Editing an antibody against a SnoaL-like protein

The target is a SnoaL-like domain-containing protein from Gammaproteobacteria: MAQDIEHLTAALAEFYAELAPADLERVDEFYAPDAHFRDPFNDVRGTPAIRAIYRHMFAQLDNPRFEVLHWACRDDWACILWRFRFSARRLAGGRPLEVEGMSRVRFDAAGRVAAHHDYWDPAAIYRHIPVLRGLLALLQRRLSATT

The starting binder is an antibody Fv with a heavy chain (HC) and a light chain (LC): VH: QVQLVQSGAEVKKPGSSVKVSCKASGYTFTTYYLHWVRQAPGQGLEWIGYIYPRTGNTEYNQKFKDKATITADESTNTAYMELSSLRSEDTAVYYCARFAPILHYWGQGTLVTVSS VL: DIQMTQSPSTLSASVGDRVTITCSASSSLFSAHWYQQKPGKAPKLLIYTTSYLESGVPARFSGSGSGTEFTLTISSLQPDDFATYYCHQNKGGRATFGQGTKVEVK

Co-folded model of the target and the binder:
Amino acid sequence: MAQDIEHLTAALAEFYAELAPADLERVDEFYAPDAHFRDPFNDVRGTPAIRAIYRHMFAQLDNPRFEVLHWACRDDWACILWRFRFSARRLAGGRPLEVEGMSRVRFDAAGRVAAHHDYWDPAAIYRHIPVLRGLLALLQRRLSATT
Amino acid sequence: QVQLVQSGAEVKKPGSSVKVSCKASGYTFTTYYLHWVRQAPGQGLEWIGYIYPRTGNTEYNQKFKDKATITADESTNTAYMELSSLRSEDTAVYYCARFAPILHYWGQGTLVTVSS
Amino acid sequence: DIQMTQSPSTLSASVGDRVTITCSASSSLFSAHWYQQKPGKAPKLLIYTTSYLESGVPARFSGSGSGTEFTLTISSLQPDDFATYYCHQNKGGRATFGQGTKVEVK
């Protein structure tokens, strides 16, 4: 690679921390054309699909933004811990929400993301939907070691 | 290795125009913003604008939007910046650049001198 | 656009001095970058993403800061360090630079 893994990870963290709708064409700067992207709701390949995920996020949520908390990298892999903040009229009465998550990424030899997997708990969304809130509360009582 | 190689120095008369080229090699030209920066003699760096070569999309510093026109040719991996209606205050070194943190490289600079 | 205000404009120093240059942004940034420029040359990256040294940059250079305030420090100035220094940001692709700090021989 022309740049080391720490450089690449710092650049990707900056991209997340400052992401705005105008930055969506820059997906091609950071991602390989055939990059694999996975999160709790999506499993896609290719930068057009990745751009569509972020475009959907900006269309559906009010003031969606990432705060990068920490990152680490080794060999060709990196992990970026973040806090995602947003609001949506149909969730929690429009109150600001936040979700903590982590992105695991792998860089290819050209220094672009070839694989990107977001890990976060989608129950953070589901608990604000009346029917699902009740079901999730029941499941958590059954599955929790301390509740 | 990444290189940005610019065209040679130009001497121009007031009212004319100039087109500076920047040939890129060693990276995928089409999928990175390429920026232009101006440095007048004894002065600091001023951002002019960028182009995203794959789409041709540009953004400009408001100061330069009526002065500079940025284009790119994917077939030759070359970006261009045209300066119109040249004045003596347009005398400067003009750089093409990729910025930190990713693929940070600068061209060698092109001196444009505007004098009558 | 985010304005970067750099201080001081000129700094006279001797070899061995500790040199500190500051940069203030007009709105909050995730990071800032630092360049060194010598006469007749293109700018050279020193520090990326606030505090990370570019490959080949001596350990006497360091960067720090967050939000709107960023600092470049040279712990013990060397003869090769007499140059002009710029802070830089490019949030959303729209770049701005500090006005520069010339570090010159006292």
């Amino acid at each position: 690679m022309a740049q080391d893994i720490e450089h690449l990870t710092a650049a990707l963290a900056e991209f997340y921390a400052e992401l705005a709708p105008a930055d969506l064409e820059r997906v091609d700067e950071f991602y390989a054309p055939d990059a694999h992207f996975r999160d709790p709701f999506n499993d896609v390949r290719g930068t057009p699909a990745i751009r569509a995920i972020y475009r959907h996020m900006f269309a559906q949520l009010d003031n969606p933004r990432f705060e990068v908390l920490h990152w680490a990298c080794r060999d060709d892999w990196a992990c970026i811990l973040w806090r995602f903040r947003f609001s949506a009229r149909r969730l929690a009465g429009g109150r600001p929400l936040e979700v903590e998550g982590m992105s695991r990424v792998r860089f290819d030899a050209a220094g672009r993301v070839a694989a990107h997997h977001d890990y976060w708990d989608p129950a953070a969304i589901y608990r604000h939907i009346p029917v699902l809130r009740g079901l999730l509360a029941l499941l958590q009582r059954r599955l929790s070691a301390t509740t | 290795q990444v290189q940005l190689v610019q065209s040679g120095a130009e001497v121009k008369k007031p009212g004319s125009s100039v087109k500076v080229s920047c040939k890129a090699s060693g990276y995928t030209f089409t999928t990175y913003y390429l920026h232009w920066v101006r440095q007048a003699p004894g002065q600091g760096l001023e951002w002019i604008g960028y182009i995203y070569p794959r789409t041709g999309n540009t953004e400009y510093n408001q100061k330069f939007k009526d002065k500079a026109t940025i284009t790119a040719d994917e077939s030759t991996n070359t970006a261009y910046m045209e300066l119109s209606s040249l004045r003596s205050e347009d005398t400067a070194v003009y750089y093409c650049a990729r910025f930190a943190p990713i693929l940070h490289y600068w061209g060698q600079g092109t001196l444009v001198t505007v004098s009558s | 656009d985010i304005q970067m205000t750099q201080s001081p404009s000129t700094l006279s120093a001797s070899v061995g001095d500790r040199v500190t240059i500051t940069c203030s942004a007009s709105s909050s940034l995730f990071s800032a970058h630092w360049y060194q420029q010598k006469p007749g040359k293109a700018p050279k990256l020193l520090i990326y993403t606030t505090s990370y040294l570019e490959s080949g940059v001596p350990a006497r250079f360091s960067g720090s800061g967050s939000g709107t305030e960023f600092t470049l420090t040279i712990s013990s100035l060397q003869p090769d360090d007499f140059a002009t220094y710029y802070c830089h940001q490019n949030k959303g692709g729209r770049a701005t630079f500090g006005q520069g700090t010339k570090v010159e021989v006292k």

The site is largely helical and acidic. The HC loops meet the target around Glu25, Arg26, Asp28, Glu29 and Arg112, while the LC lies along the stretch from Glu6 to Glu18. Binder residues always carry HC or LC and are numbered sequentially along each chain; unlabelled residues are the target's.

All structures and binding effects here are computed predictions, not laboratory measurements. Each step edits the best design so far, called the reference, and is compared with it.

Step 1. Does HC Thr31→Asp leave predicted binding better or worse than the reference?

Result: Far worse. In CDR-H1, HC Thr31 rests against Asp28 and hydrogen-bonds to Arg112. An aspartate could be drawn to the arginine or repelled by the acid, but the variant cannot be placed reliably, so the balance is unknown. The starting design remains the reference.

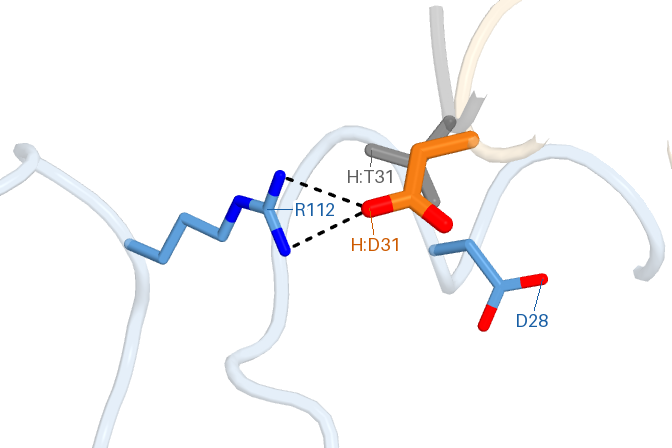
HC Thr31→Asp beside Asp28 and Arg112, with the old side chain gray, the new one orange and target residues blue. The close-ups each come from a single predicted structure, whose polar contacts are dashed; the text counts only contacts that most of the models share.

Step 2. What is the expected effect of HC Thr31→Ser/HC Tyr33→Leu on binding?

Result: Little or none. The smaller HC Ser31 only grazes Asp28, Glu29 and Arg112. HC Leu33 still leans on Arg26 but lacks the hydroxyl that bonded to Glu25. HC Tyr32 loses its packing on Arg112, while HC Pro101 gains contact with the target's Phe30. Losses and gains may cancel, and neither edit is kept.

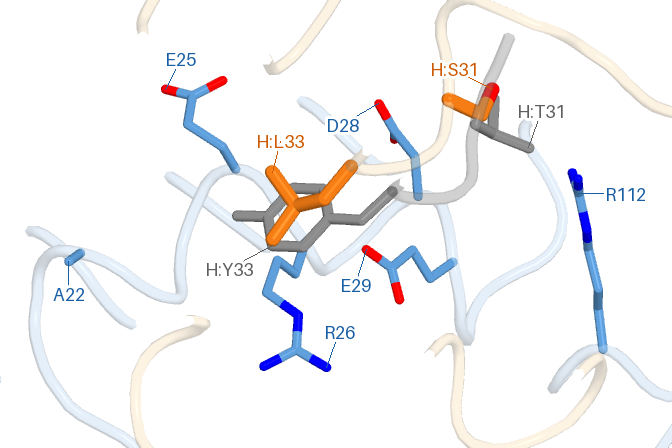
HC Thr31→Ser/HC Tyr33→Leu with Glu25, Arg26, Asp28, Glu29 and Arg112.

Step 3. Is LC Glu54→Lys/LC Gly92→Val predicted to bind better, worse or the same?

Result: Worse. LC Glu54 in CDR-L2 hydrogen-bonds to His7, and LC Gly92 in CDR-L3 skims Asp23 and Arg26. The variant has no dependable pose. Reversing the charge beside His7 or bringing a branched hydrocarbon near Asp23 could each be responsible, and both edits are dropped.

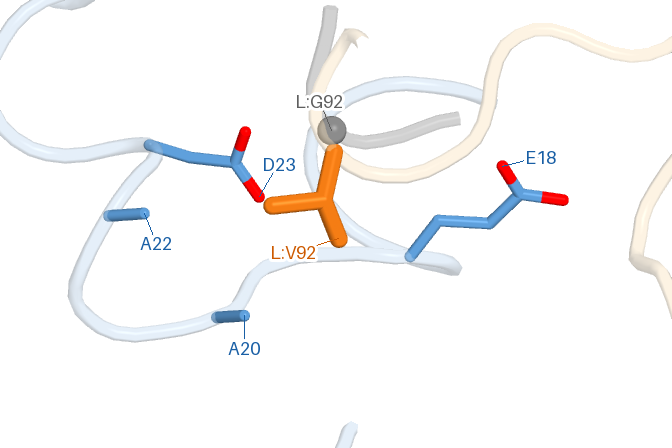
LC Gly92→Val near Glu18, Ala20, Ala22 and Asp23.

Step 4. Would LC Leu29→Val/LC Phe30→Leu hold the target more firmly in the model?

Result: No, far less firmly. In CDR-L1, LC Leu29 hardly reaches Glu18, but LC Phe30 covers Ala13, Glu14, Ala17, Glu18 and Trp71, and its backbone bonds to Glu18. Losing that broad ring is the likelier cause, although the edits are not separated and the new placement is uncertain. The reference stands.

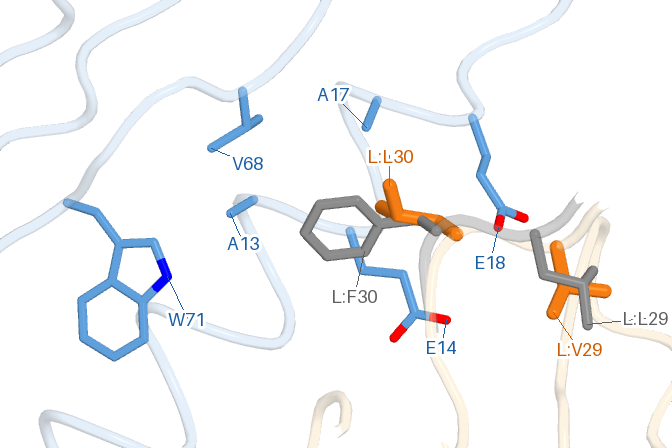
LC Leu29→Val/LC Phe30→Leu with Ala13, Glu14, Ala17, Glu18 and Trp71.

Step 5. Does HC Thr31→Ser/LC Ser31→Leu help or hurt predicted binding?

Result: It hurts greatly, and no credible pose emerges. HC Ser31 is tolerated in the step 2 pair, so suspicion falls on the LC edit. LC Ser31 hydrogen-bonds to Glu14, which a leucine side chain cannot do. The pair is discarded.

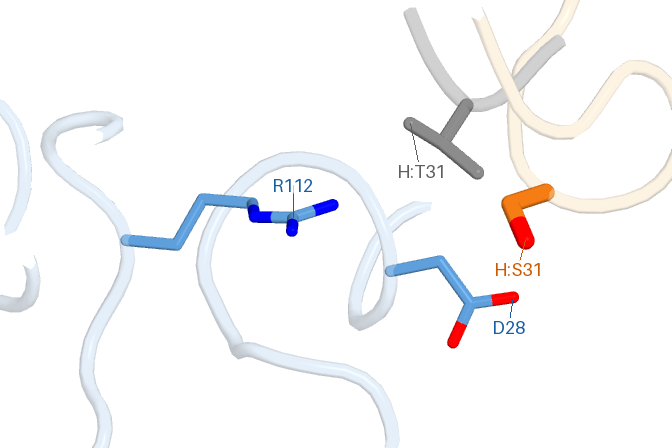
HC Thr31→Ser beside Asp28 and Arg112.

Step 6. What should we expect LC Gly92→Ser to do to binding?

Result: It is expected to enhance binding. Where glycine only brushes Asp23 and Arg26, serine makes a hydrogen bond to Asp23. A small hydroxyl seems well suited to reaching this carboxylate without crowding its neighbours. This design becomes the reference.

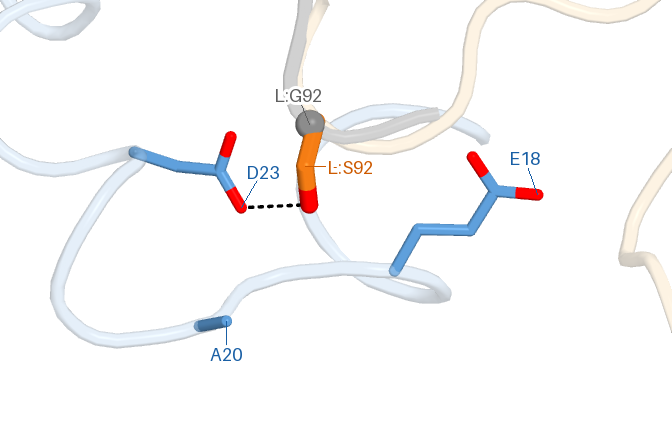
LC Gly92→Ser with Glu18, Ala20 and Asp23.

Step 7. How does LC Phe30→Ser compare with the reference in predicted binding?

Result: It is worse, and its position on the target is unresolved. In this reference the ring spans Ala13, Glu14, Ala17, Glu18 and Val68. Small alanines leave room on a helix for a large nonpolar group, and serine probably leaves that surface uncovered. LC Phe30 stays.

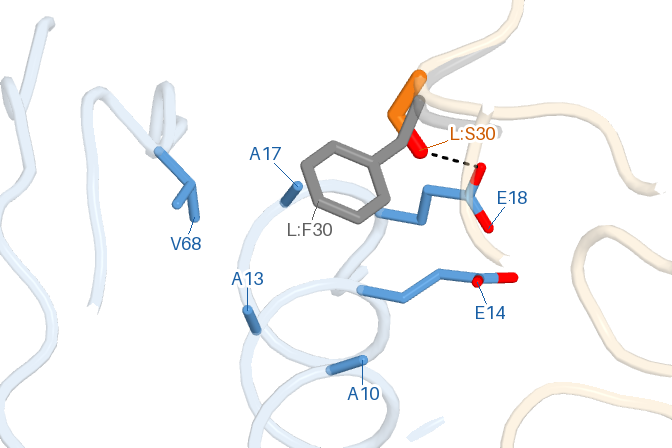
LC Phe30→Ser facing Ala13, Glu14, Ala17, Glu18 and Val68.

Step 8. With HC Tyr52→Trp/LC Phe30→Trp, would the modelled grip be firmer?

Result: No, much weaker. HC Tyr52 in CDR-H2 lies against Glu25 and hydrogen-bonds to its backbone, while LC Phe30 covers the alanine patch. Tryptophan keeps both positions aromatic but may be too bulky for one or both. With no trustworthy pose, the cause stays open, and neither edit is retained.

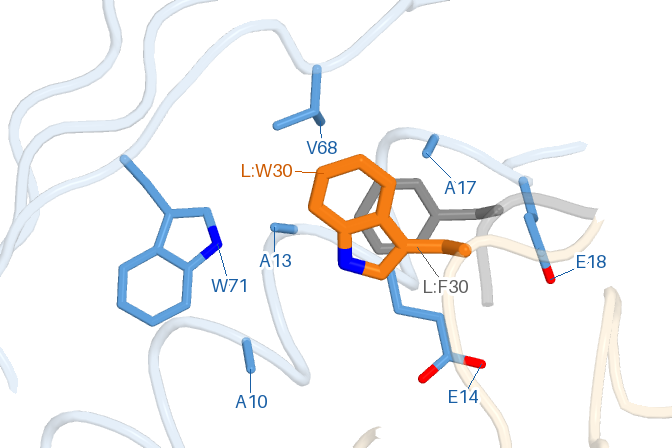
LC Phe30→Trp with Ala13, Glu14, Ala17, Glu18, Val68 and Trp71.

Step 9. Does HC Thr55→Ser/LC Ser92→Gly raise or lower predicted binding?

Result: It lowers it, and the pose is uncertain. HC Thr55 has only a glancing contact with Glu25, whereas glycine at LC 92 removes the hydroxyl that bonds to Asp23. That reversal fits step 6, though the HC edit may contribute. The reference is unchanged.

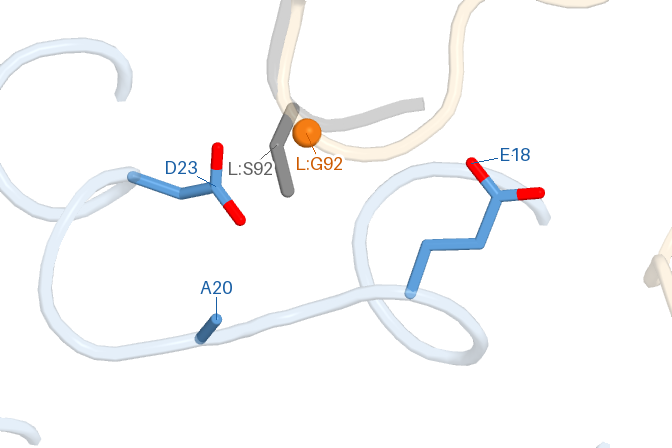
LC Ser92→Gly near Glu18, Ala20 and Asp23.

Step 10. What effect on binding is expected from HC Tyr52→Ala/HC Ile102→Gly?

Result: It is expected to diminish binding sharply. The edits strip away the ring and hydroxyl that engage Glu25, along with the CDR-H3 side chain resting on Ala11. Glycine may also loosen that loop. No convincing complex forms in the model, blame cannot be divided, and both edits are set aside.

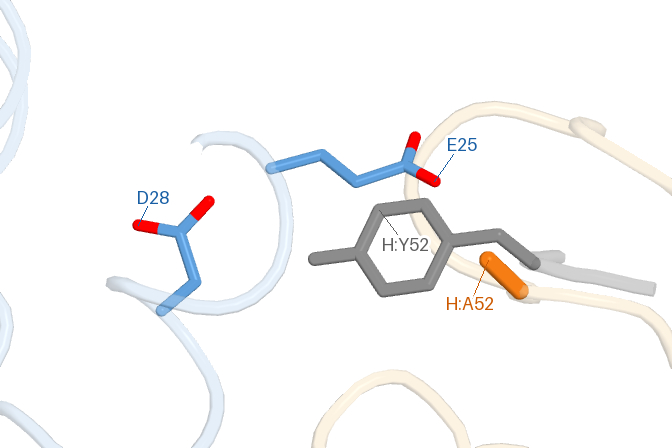
HC Tyr52→Ala, laid onto the earlier design's pose, with Glu25 and Asp28.

Step 11. Is predicted binding better, worse or unchanged with LC Phe30→Asp?

Result: Far worse, with no reliable placement. Aspartate gives up the ring's packing and would put a negative charge near Glu14 and Glu18. Repulsion added to lost packing could explain why it fares worse than serine. The phenylalanine is kept.

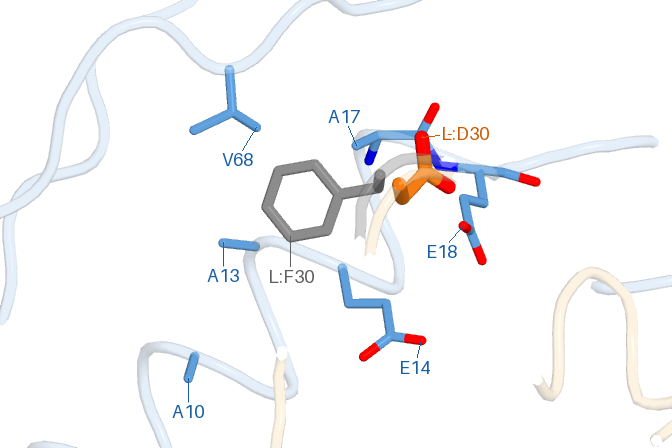
LC Phe30→Asp, laid onto the earlier design's pose, facing Ala13, Glu14, Ala17 and Glu18.

Step 12. Would HC Tyr33→Leu/LC Tyr48→Gly give a firmer predicted hold?

Result: Yes, far firmer. HC Leu33 gives up the bond to Glu25, keeps its packing on Arg26 and gains a backbone hydrogen bond to Glu29. The framework residue LC Tyr48 lies on His7 and Ala10, whereas glycine scarcely meets His7.

Other contacts shift too. HC Asn57 now packs against Glu25, HC Ala100 against Glu29, and HC Pro101 against the target's Phe30 instead of Ala11. The HC Arg98 salt bridge to Glu29 and the LC Tyr52 contact with Trp71 disappear. Removing two large rings may let the antibody settle differently. HC Leu33 brings no gain in the step 2 pair, which hints at a role for LC Gly48, but neither edit is isolated. Both enter the new reference.

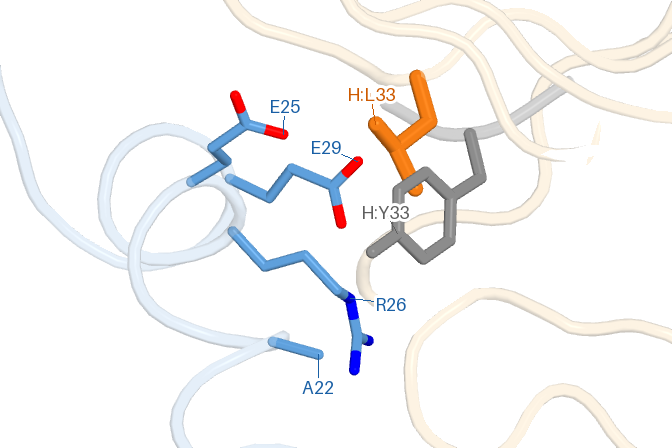
HC Tyr33→Leu with Ala22, Glu25, Arg26 and Glu29.

Step 13. Does LC Phe30→Glu/LC Ser92→Ile leave modelled binding stronger or weaker?

Result: Much weaker, and the pose cannot be trusted. Glutamate would bring an acid toward Glu14 and Glu18 in place of the ring, and isoleucine has no hydroxyl to offer Asp23. Either could be costly, judging from earlier steps. Neither is carried forward.

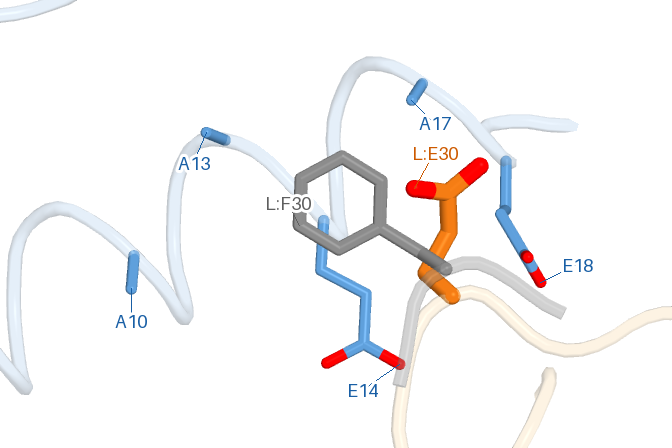
LC Phe30→Glu facing Ala10, Ala13, Glu14, Ala17 and Glu18.

Step 14. What is LC Ser92→Arg expected to do to binding?

Result: It is expected to diminish it. Arginine replaces the hydrogen bond to Asp23 with a salt bridge and also bonds to the backbone of Glu18. However, HC Ala100 loses contact with Glu29, and LC Thr49 with Ala10. The long side chain may gain locally while disturbing the wider fit. LC Ser92 stays.

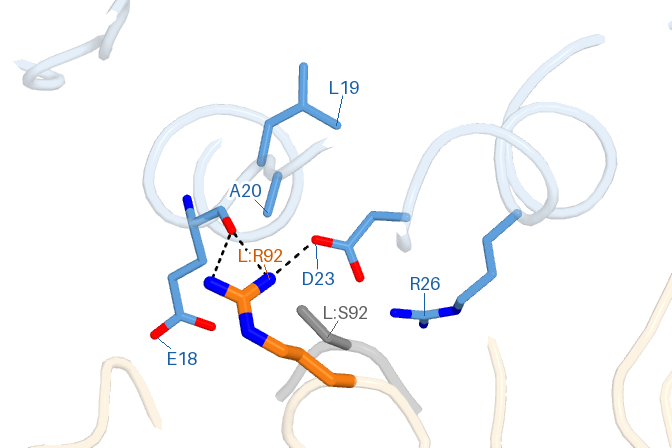
LC Ser92→Arg with Glu18, Ala20, Asp23 and Arg26.

Step 15. Is HC Leu33→Ile predicted to bind better, worse or the same as the reference?

Result: About the same. Isoleucine loses the packing on Arg26 but keeps the backbone hydrogen bond to Glu29, suggesting that the exact shape of this aliphatic side chain matters little. The reference keeps leucine.

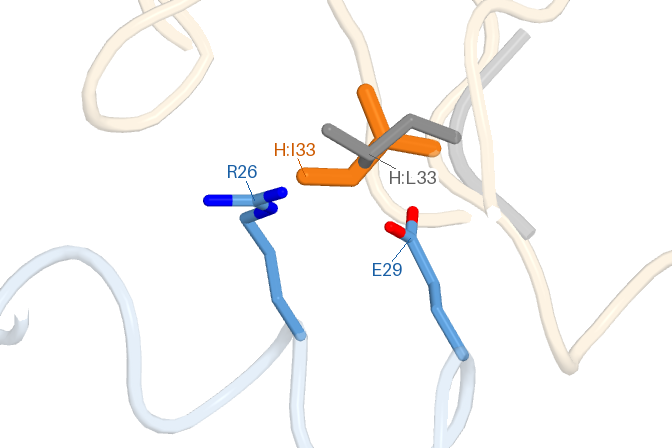
HC Leu33→Ile beside Arg26 and Glu29.

Step 16. Would HC Leu33→Asn/LC Thr49→Met tighten the computed hold on the target?

Result: No, it loosens greatly, leaving no clear pose. Asparagine puts a polar amide where leucine packs on Arg26. In CDR-L2, LC Thr49 hydrogen-bonds to His7 and touches Ala10, and methionine is longer and lacks the hydroxyl. Either change could be at fault, and both are dropped.

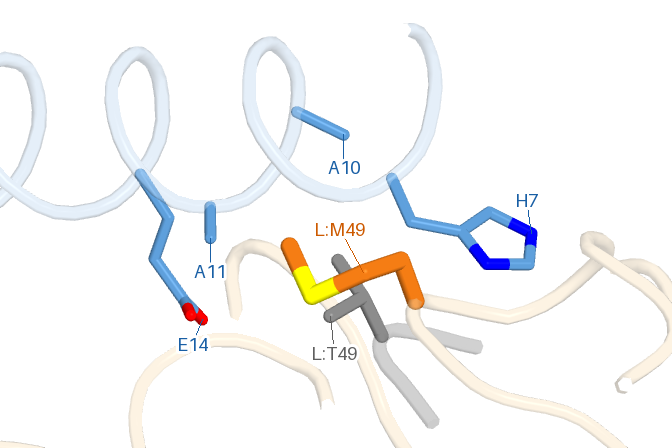
LC Thr49→Met with His7, Ala10, Ala11 and Glu14.

Step 17. Does HC Thr31→Asp/HC Tyr32→Phe leave predicted binding better or worse?

Result: Better. In this reference HC Thr31 only packs on Asp28. Aspartate keeps that contact, despite the like charges, and adds packing and a salt bridge with Arg112. HC Phe32 retains the tyrosine's contact with Glu29 and also reaches Arg112. Elsewhere, HC Tyr50 gains a hydrogen bond to Glu25, HC Tyr52 gains one to Arg51, and HC Pro101 meets Glu29.

The same aspartate fares very poorly in step 1, so its value appears to depend on context, whether the neighbouring phenylalanine or the edits kept since then. Both edits are retained.

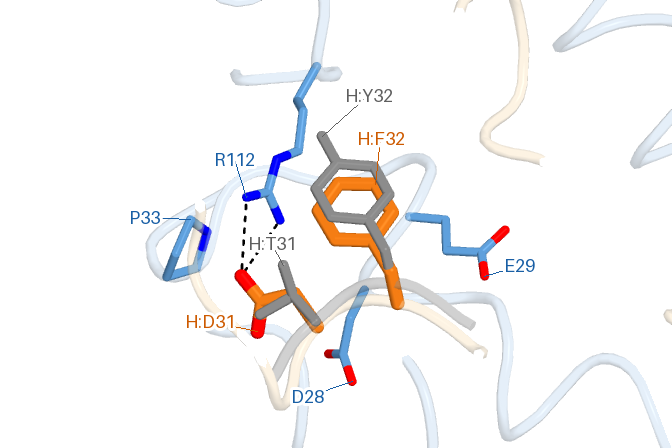
HC Thr31→Asp/HC Tyr32→Phe with Asp28, Glu29, Pro33 and Arg112.

The best design carries HC Thr31→Asp/HC Tyr32→Phe/HC Tyr33→Leu/LC Tyr48→Gly/LC Gly92→Ser. It has a confidently modelled interface and is predicted to bind far better than the start.

Its sequence is: VH: QVQLVQSGAEVKKPGSSVKVSCKASGYTFTDFLLHWVRQAPGQGLEWIGYIYPRTGNTEYNQKFKDKATITADESTNTAYMELSSLRSEDTAVYYCARFAPILHYWGQGTLVTVSS VL: DIQMTQSPSTLSASVGDRVTITCSASSSLFSAHWYQQKPGKAPKLLIGTTSYLESGVPARFSGSGSGTEFTLTISSLQPDDFATYYCHQNKSGRATFGQGTKVEVK

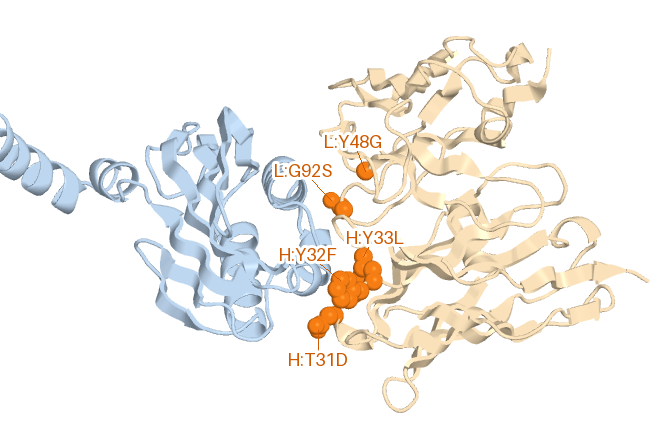
The whole final complex, with the target pale blue, the binder pale orange and side chains that differ from the start as orange spheres.

What does this target want from a binder? On the LC, the predictions favor phenylalanine at 30 over the Ala13 and Ala17 patch, and small hydroxyl side chains facing polar partners: LC Ser92 at Asp23 and, less directly tested, LC Ser31 at Glu14 and LC Thr49 at His7. They favor glycine at LC 48 together with leucine or isoleucine at HC 33, whose backbone bonds to Glu29.

On the HC, the favored design also pairs HC Asp31 with HC Phe32 against Arg112. HC Tyr50, HC Tyr52 and HC Asn57 surround Glu25, HC Arg54 forms a salt bridge with Asp28, and HC Pro101 and HC Ile102 supply nonpolar packing.

The predictions argue against small polar or acidic residues at LC 30 and arginine at LC 92. On evidence from paired edits only, they also discourage branched hydrocarbons at LC 92 and replacing HC Tyr52. An acid at HC 31 is favored only in the company it has here, and a new salt bridge is worth judging by what happens to the rest of the interface.